Interviewer: The target is the ribonuclease VapC from Nocardia: MTVYLDTNILIRHFTQDPPEMGRRATAFLAESETLFLPDLILAETVYVLQSVYQVPRPQVAALSRALIGSRNIATDDLALLIRAVDVYEHHRLSFADAYLVALAESDPGSAVASFDKGIGKVGTARRIEPVP

The starting binder is a nanobody: QVQLQESGGGLVQAGGSLRLSCAASGTISSLSTTGWYRQAPGKERELVAGIFGGVPTNYADSVKGRFTISRDNAKNTVYLQMNSLKPEDTAVYYCAVFILDIGVPFAYTDYWGQGTQVTVSS

Modelled complex:
Amino acid sequence: MTVYLDTNILIRHFTQDPPEMGRRATAFLAESETLFLPDLILAETVYVLQSVYQVPRPQVAALSRALIGSRNIATDDLALLIRAVDVYEHHRLSFADAYLVALAESDPGSAVASFDKGIGKVGTARRIEPVP
Amino acid sequence: QVQLQESGGGLVQAGGSLRLSCAASGTISSLSTTGWYRQAPGKERELVAGIFGGVPTNYADSVKGRFTISRDNAKNTVYLQMNSLKPEDTAVYYCAVFILDIGVPFAYTDYWGQGTQVTVSS
Repeated sequence: MTVYLDTNILIRHFTQDPPEMGRRATAFLAESETLFLPDLILAETVYVLQSVYQVPRPQVAALSRALIGSRNIATDDLALLIRAVDVYEHHRLSFADAYLVALAESDPGSAVASFDKGIGKVGTARRIEPVP
Repeated sequence: QVQLQESGGGLVQAGGSLRLSCAASGTISSLSTTGWYRQAPGKERELVAGIFGGVPTNYADSVKGRFTISRDNAKNTVYLQMNSLKPEDTAVYYCAVFILDIGVPFAYTDYWGQGTQVTVSS
């Protein structure tokens, strides 16, 4: 049976806040064998850690890597997520924008439609901006 | 290894103020939650306030608006400012630190202080 992870489970674990829920979340994550992490839930978790809890970007990246690298956590495309986290950490992009860069990198000849010039500055994905 | 030392407790009249300090010795990861707890005679220990990094995260409903948790990273110390104290706030106050073990998947370590008595008289 596949168990899909909710953002709140991850946030309780990472923050231990409140501590009783954190303890329960940590035990559940440690003891479960078939957990699935949807890409959307990782993205929301990154956003909450950075925006609500003001966790520094390198630490958000470290937490994300530990999560997606865990043996009992399945993802749709691990290599994509590893690259998205690397782009997020090093290029001052939102995780959503870093994910788009990683996705475009994996698809030769593709482009990202965006008003955010930061996407093009990564240098590995083509950005196209909608015309006036 | 982390050792926690509470200070600032004592006897105060209702309506008064106290400031509790929780000084930590040893290395604390920036990925840590510090909480203040209290236990009155015959009651279970309850969370009063929590702070993750420098962000206050929780207050018990009974203390909202009266208590403020804060952290001074340079001094490795967490404070609980207690204003408008009531006799119901009388308890032993404990600090605790919860630290994620990034090197061990889904694990944390907790440390507790010895407690400081707060007594609020009518």

How does it sit?

Designer: Numbering sequentially along each chain, CDR1 meets the target's Thr15, Gln59 and Leu63. CDR2 covers target Tyr53 to Val55 and hydrogen-bonds to Asp17, while CDR3 lies against His13, Phe14 and a patch around Leu29 and Leu67. All structures and outcomes here are computed predictions, which real binding may not follow. Each variant is compared with the template, the best design so far.

Interviewer: What does threonine 33 to lysine do in CDR1?

Designer: Computed binding goes up, making this the template. Threonine hydrogen-bonds to the backbone of target Thr15; lysine keeps that bond and also reaches the Gln16 backbone. Its long, positive side chain probably suits these carbonyls beside acidic Asp17, although neighboring contacts shift too.

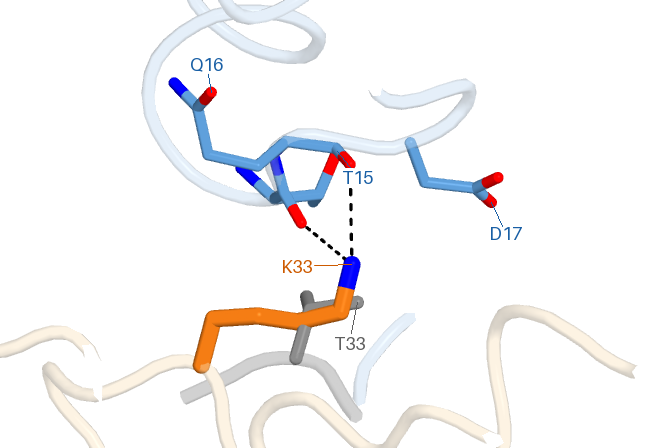
Threonine 33 to lysine beside Thr15, Gln16 and Asp17, with the old side chain gray, the new one orange and target residues blue. In every panel, a dashed line is a polar contact in that particular model; some don't hold up in repeat predictions, and the text doesn't count them.

Interviewer: And leucine 100 to phenylalanine, in CDR3?

Designer: Predicted affinity falls, so leucine stays. It rests against target Phe14, and the larger ring touches His13 as well. That added contact doesn't explain the loss.

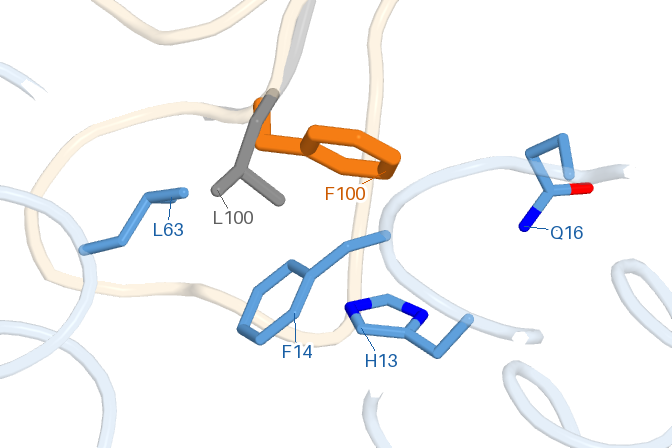
Leucine 100 to phenylalanine near target His13, Phe14, Gln16 and Leu63.

Interviewer: What about phenylalanine 52 to leucine, in CDR2?

Designer: Computed binding drops sharply. The template's ring nestles among target Phe14, Thr15, Leu49, Tyr53 and Val55. With leucine, no reliable placement of the binder emerges, perhaps because the smaller side chain underfills this largely hydrophobic site.

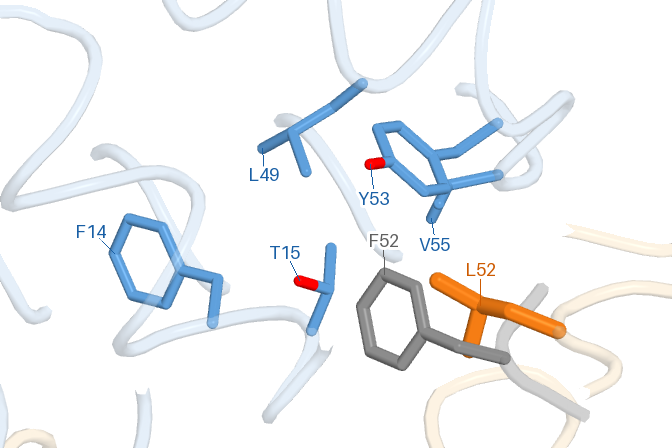
Phenylalanine 52 to leucine among target Phe14, Thr15, Leu49, Tyr53 and Val55.

Interviewer: And phenylalanine 52 to methionine?

Designer: Predicted affinity again falls steeply, and the binding arrangement is uncertain. Methionine is hydrophobic and flexible, so the two results suggest that the site needs a broad, rigid ring. Phenylalanine stays.

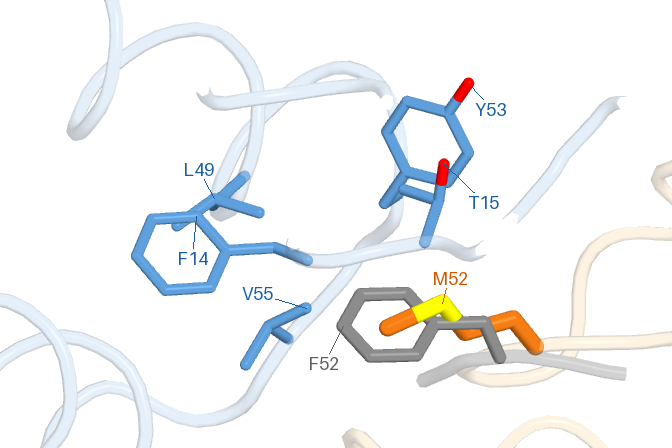
Phenylalanine 52 to methionine among target Phe14, Thr15, Leu49, Tyr53 and Val55.

Interviewer: How does threonine 57 to asparagine fare in CDR2?

Designer: Computed binding holds about level, and the template stands. Threonine touches target Asp17 and Tyr53, while asparagine keeps only Asp17. The binder's Phe52 also loses target Leu49, at little apparent cost.

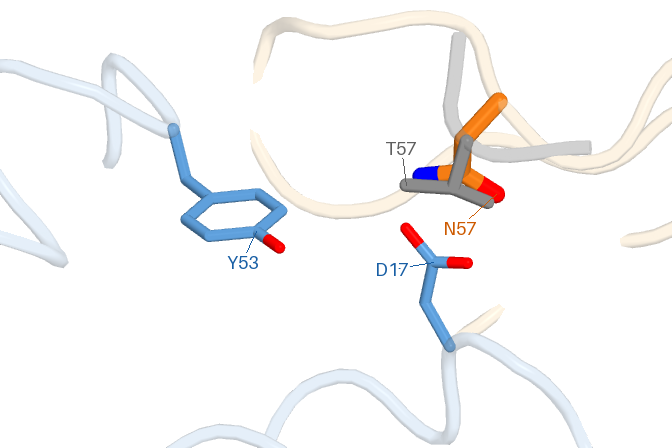
Threonine 57 to asparagine beside target Asp17 and Tyr53.

Interviewer: Nearby, valine 55 to glycine?

Designer: That brings a large fall in predicted affinity, so valine remains. It leans on target Tyr53 and Gln54, whereas the glycine variant cannot be placed with confidence. Removing the side chain may both sacrifice packing and loosen CDR2.

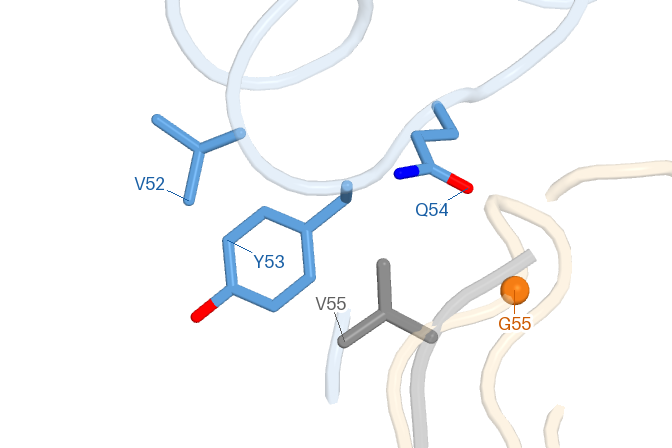
Valine 55 to glycine, overlaid on the template's pose, near target Val52, Tyr53 and Gln54.

Interviewer: What happens with threonine 57 to isoleucine?

Designer: Predicted affinity barely moves, and threonine stays. Isoleucine keeps target Asp17 but loses Tyr53, and the binder's Lys33 gives up its bond to Thr15. With polar and hydrophobic replacements faring alike, position 57 seems permissive.

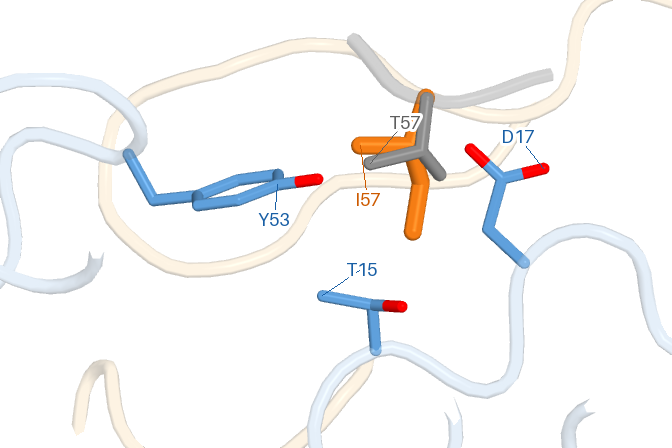
Threonine 57 to isoleucine near target Thr15, Asp17 and Tyr53.

Interviewer: In CDR1, leucine 31 to isoleucine?

Designer: Computed binding is about the same, so the substitution isn't kept. Both isomers sit against target Gln59 and Leu63, though the binder's Lys33 loses its bond to the Gln16 backbone.

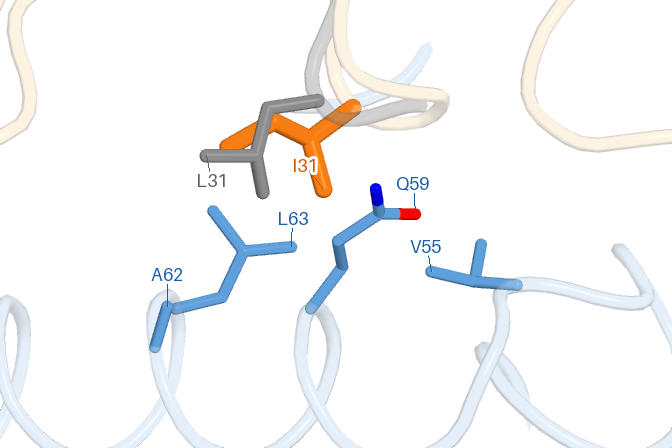
Leucine 31 to isoleucine near target Val55, Gln59, Ala62 and Leu63.

Interviewer: And leucine 31 to valine?

Designer: Again predicted affinity is steady, and leucine stays. Valine retains target Gln59 and Leu63 and adds Val55. This surface apparently accepts aliphatic side chains of several shapes.

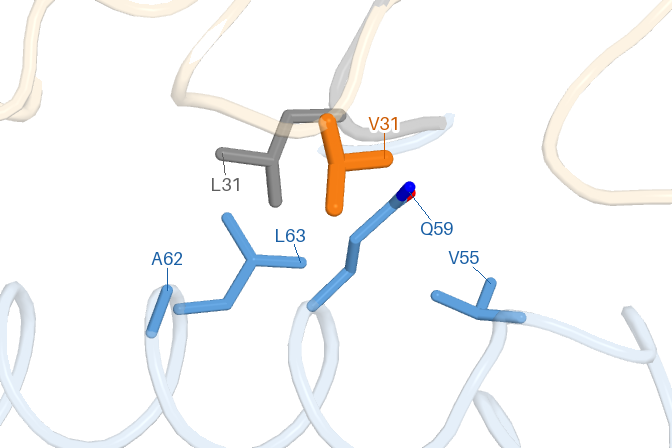
Leucine 31 to valine near target Val55, Gln59, Ala62 and Leu63.

Interviewer: Next door, serine 30 to threonine?

Designer: There is no clear change in computed binding, and none to the template. Serine now rests on target Pro56, while threonine only grazes Gln59. Neither light contact seems to matter much.

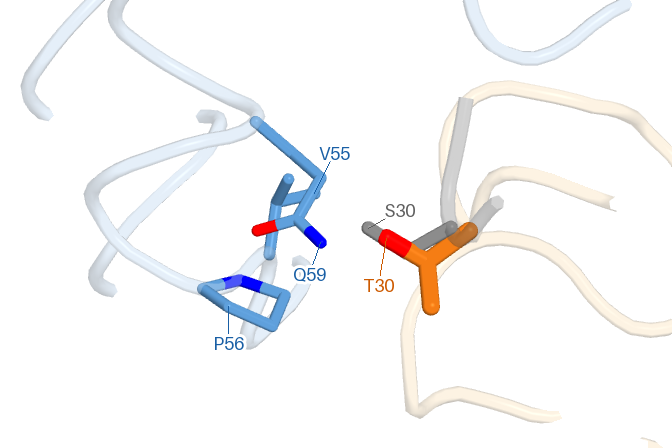
Serine 30 to threonine near target Val55, Pro56 and Gln59.

Interviewer: What of valine 104 to leucine, in CDR3?

Designer: Predicted affinity stays level, so valine remains. Neither side chain touches the target consistently. The loop's contacts reshuffle: binder Pro105 gains target His13 and Ala66, while binder Leu100 and Ile102 lose Phe14 and Ala66, respectively.

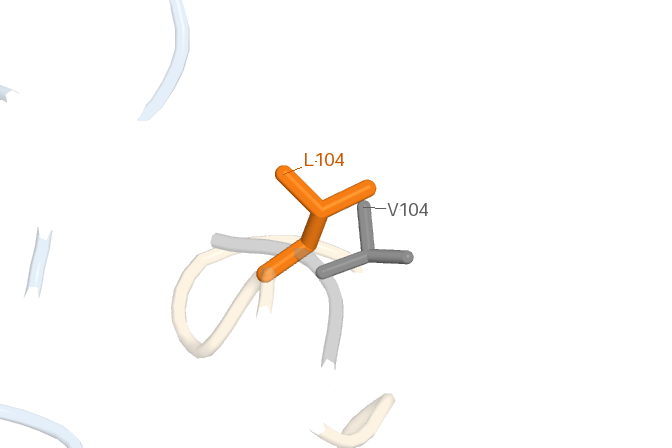
Valine 104 to leucine, with no target residue close enough to draw.

Interviewer: And asparagine 58 to arginine, in CDR2?

Designer: Computed binding is essentially unchanged, and asparagine is retained. Its hydrogen bond to target Asp17 becomes a salt bridge, but the binder's Lys33 loses its bond to Thr15 and Thr57 leaves Tyr53. Those losses may offset the charge pairing and some new CDR3 contacts.

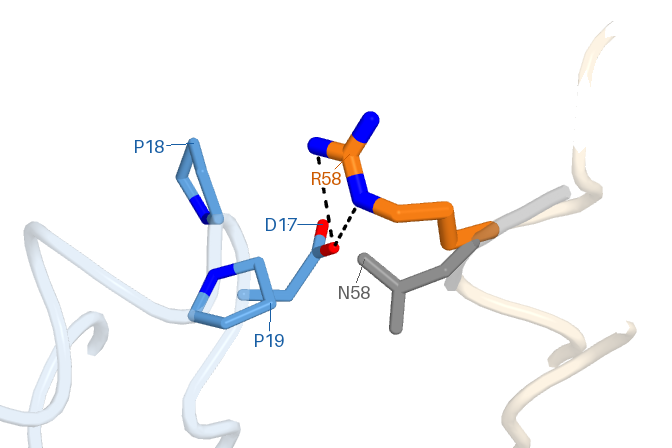
Asparagine 58 to arginine beside target Asp17, Pro18 and Pro19.

Interviewer: What about phenylalanine 52 to alanine, leucine 100 to glutamine and tyrosine 108 to methionine together?

Designer: Predicted affinity falls a long way, leaving the template in place. No dependable pose emerges. The variant removes the ring at 52, the leucine against target Phe14, and the tyrosine that bonds to the His13 and Phe14 backbone. Earlier results make position 52 a suspect, but the blame can't be divided.

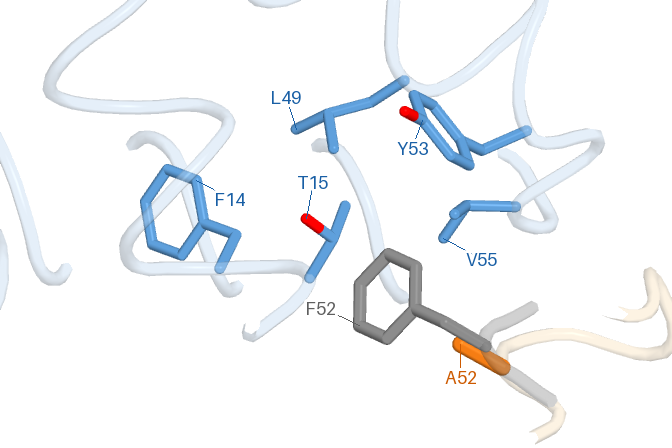
Phenylalanine 52 to alanine, overlaid on the template's pose, among target Phe14, Thr15, Leu49, Tyr53 and Val55.

Interviewer: And serine 30 to methionine with phenylalanine 106 to tryptophan and tyrosine 108 to arginine?

Designer: Computed binding goes up, and all three enter the template. Methionine keeps target Pro56 and adds Gln59. Tryptophan occupies phenylalanine's patch by His13, Leu29, Ala30 and Leu67, losing Ser70 but reaching Leu10 and hydrogen-bonding to Asn72. Arginine trades tyrosine's backbone bonds for a hydrogen bond to Gln16. Fuller packing and new polar partners could both help, but no substitution can be credited alone.

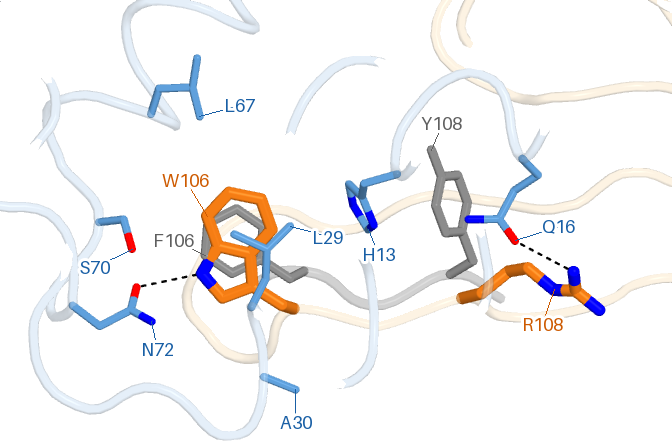
Phenylalanine 106 to tryptophan and tyrosine 108 to arginine, with target His13, Gln16, Leu29, Ala30, Leu67, Ser70 and Asn72.

Interviewer: How about glycine 54 to tyrosine, in CDR2?

Designer: Predicted affinity rises, and tyrosine joins the template. Glycine's backbone hydrogen-bonds to that of target Tyr53, yet the new residue makes no lasting contact. Elsewhere, binder Leu31 gains target Val55 and Gln59, Lys33 shifts from Thr15 toward Gln16, and Phe52 leaves Phe14. The benefit may be indirect; the contacts don't settle it.

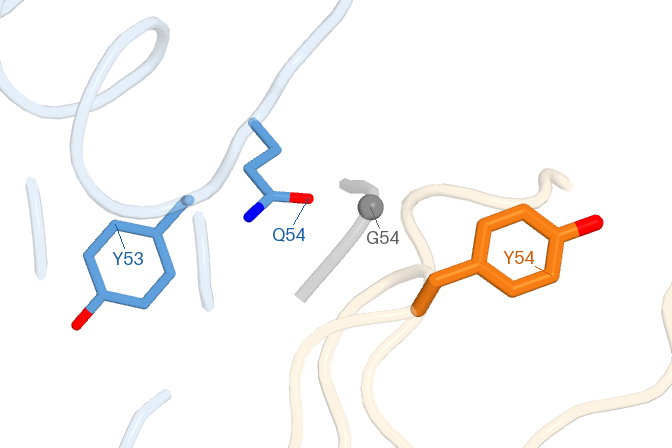
Glycine 54 to tyrosine near target Tyr53 and Gln54.

Interviewer: And serine 29 to aspartate, alanine 107 to isoleucine and arginine 108 to tyrosine?

Designer: Computed binding goes down substantially, so none is kept. Aspartate only brushes target Gln59, where serine had no steady partner, and isoleucine loses alanine's faint contact with Thr26. Tyrosine turns to His13, abandoning arginine's contacts with Gln16, Pro19 and Arg23. The binder's Lys33 also loses the salt bridge it makes with Asp17 in the template. Disrupting this polar network is a plausible cause, though no substitution is isolated.

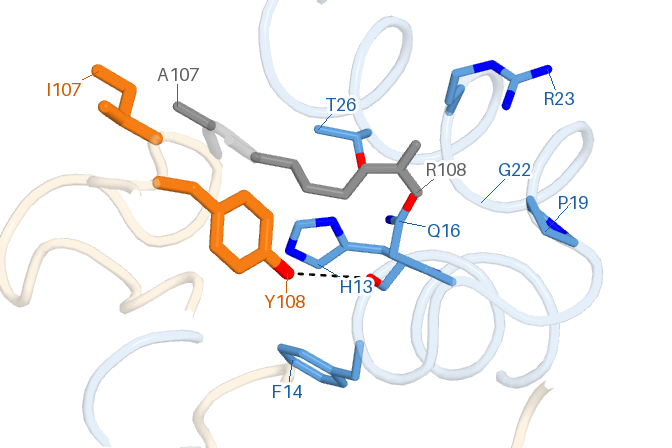
Arginine 108 to tyrosine and alanine 107 to isoleucine, with target His13, Phe14, Gln16, Pro19, Gly22, Arg23 and Thr26.

Interviewer: Which design comes out best?

Designer: The one carrying Met30, Lys33, Tyr54, Trp106 and Arg108. Its predicted affinity is far above the start's, with moderate confidence in the interface: QVQLQESGGGLVQAGGSLRLSCAASGTISMLSKTGWYRQAPGKERELVAGIFGYVPTNYADSVKGRFTISRDNAKNTVYLQMNSLKPEDTAVYYCAVFILDIGVPWARTDYWGQGTQVTVSS

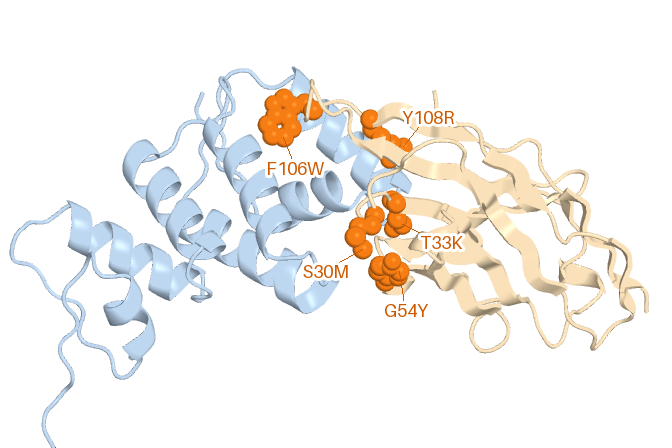
The final complex, with the target pale blue, the binder pale orange and side chains differing from the start as orange spheres.

Interviewer: So what does this target want from a binder?

Designer: The predictions favor phenylalanine at binder position 52 and valine at 55, packed around target Tyr53, and leucine at 100 against His13 and Phe14. The target's polar stretch from Gln16 to Pro19 suits long, positive side chains: lysine at 33 and probably arginine at 108. A large aromatic at 106 fits the Leu29 and Leu67 patch, though tryptophan and arginine improve computed binding only as part of a group with Met30. Tyrosine at 54 is favored for unclear reasons, while positions 31, 57, 58 and 104 tolerate the substitutions tried. The predictions argue against removing the ring at 52, stripping 55 to glycine or enlarging 100 to phenylalanine.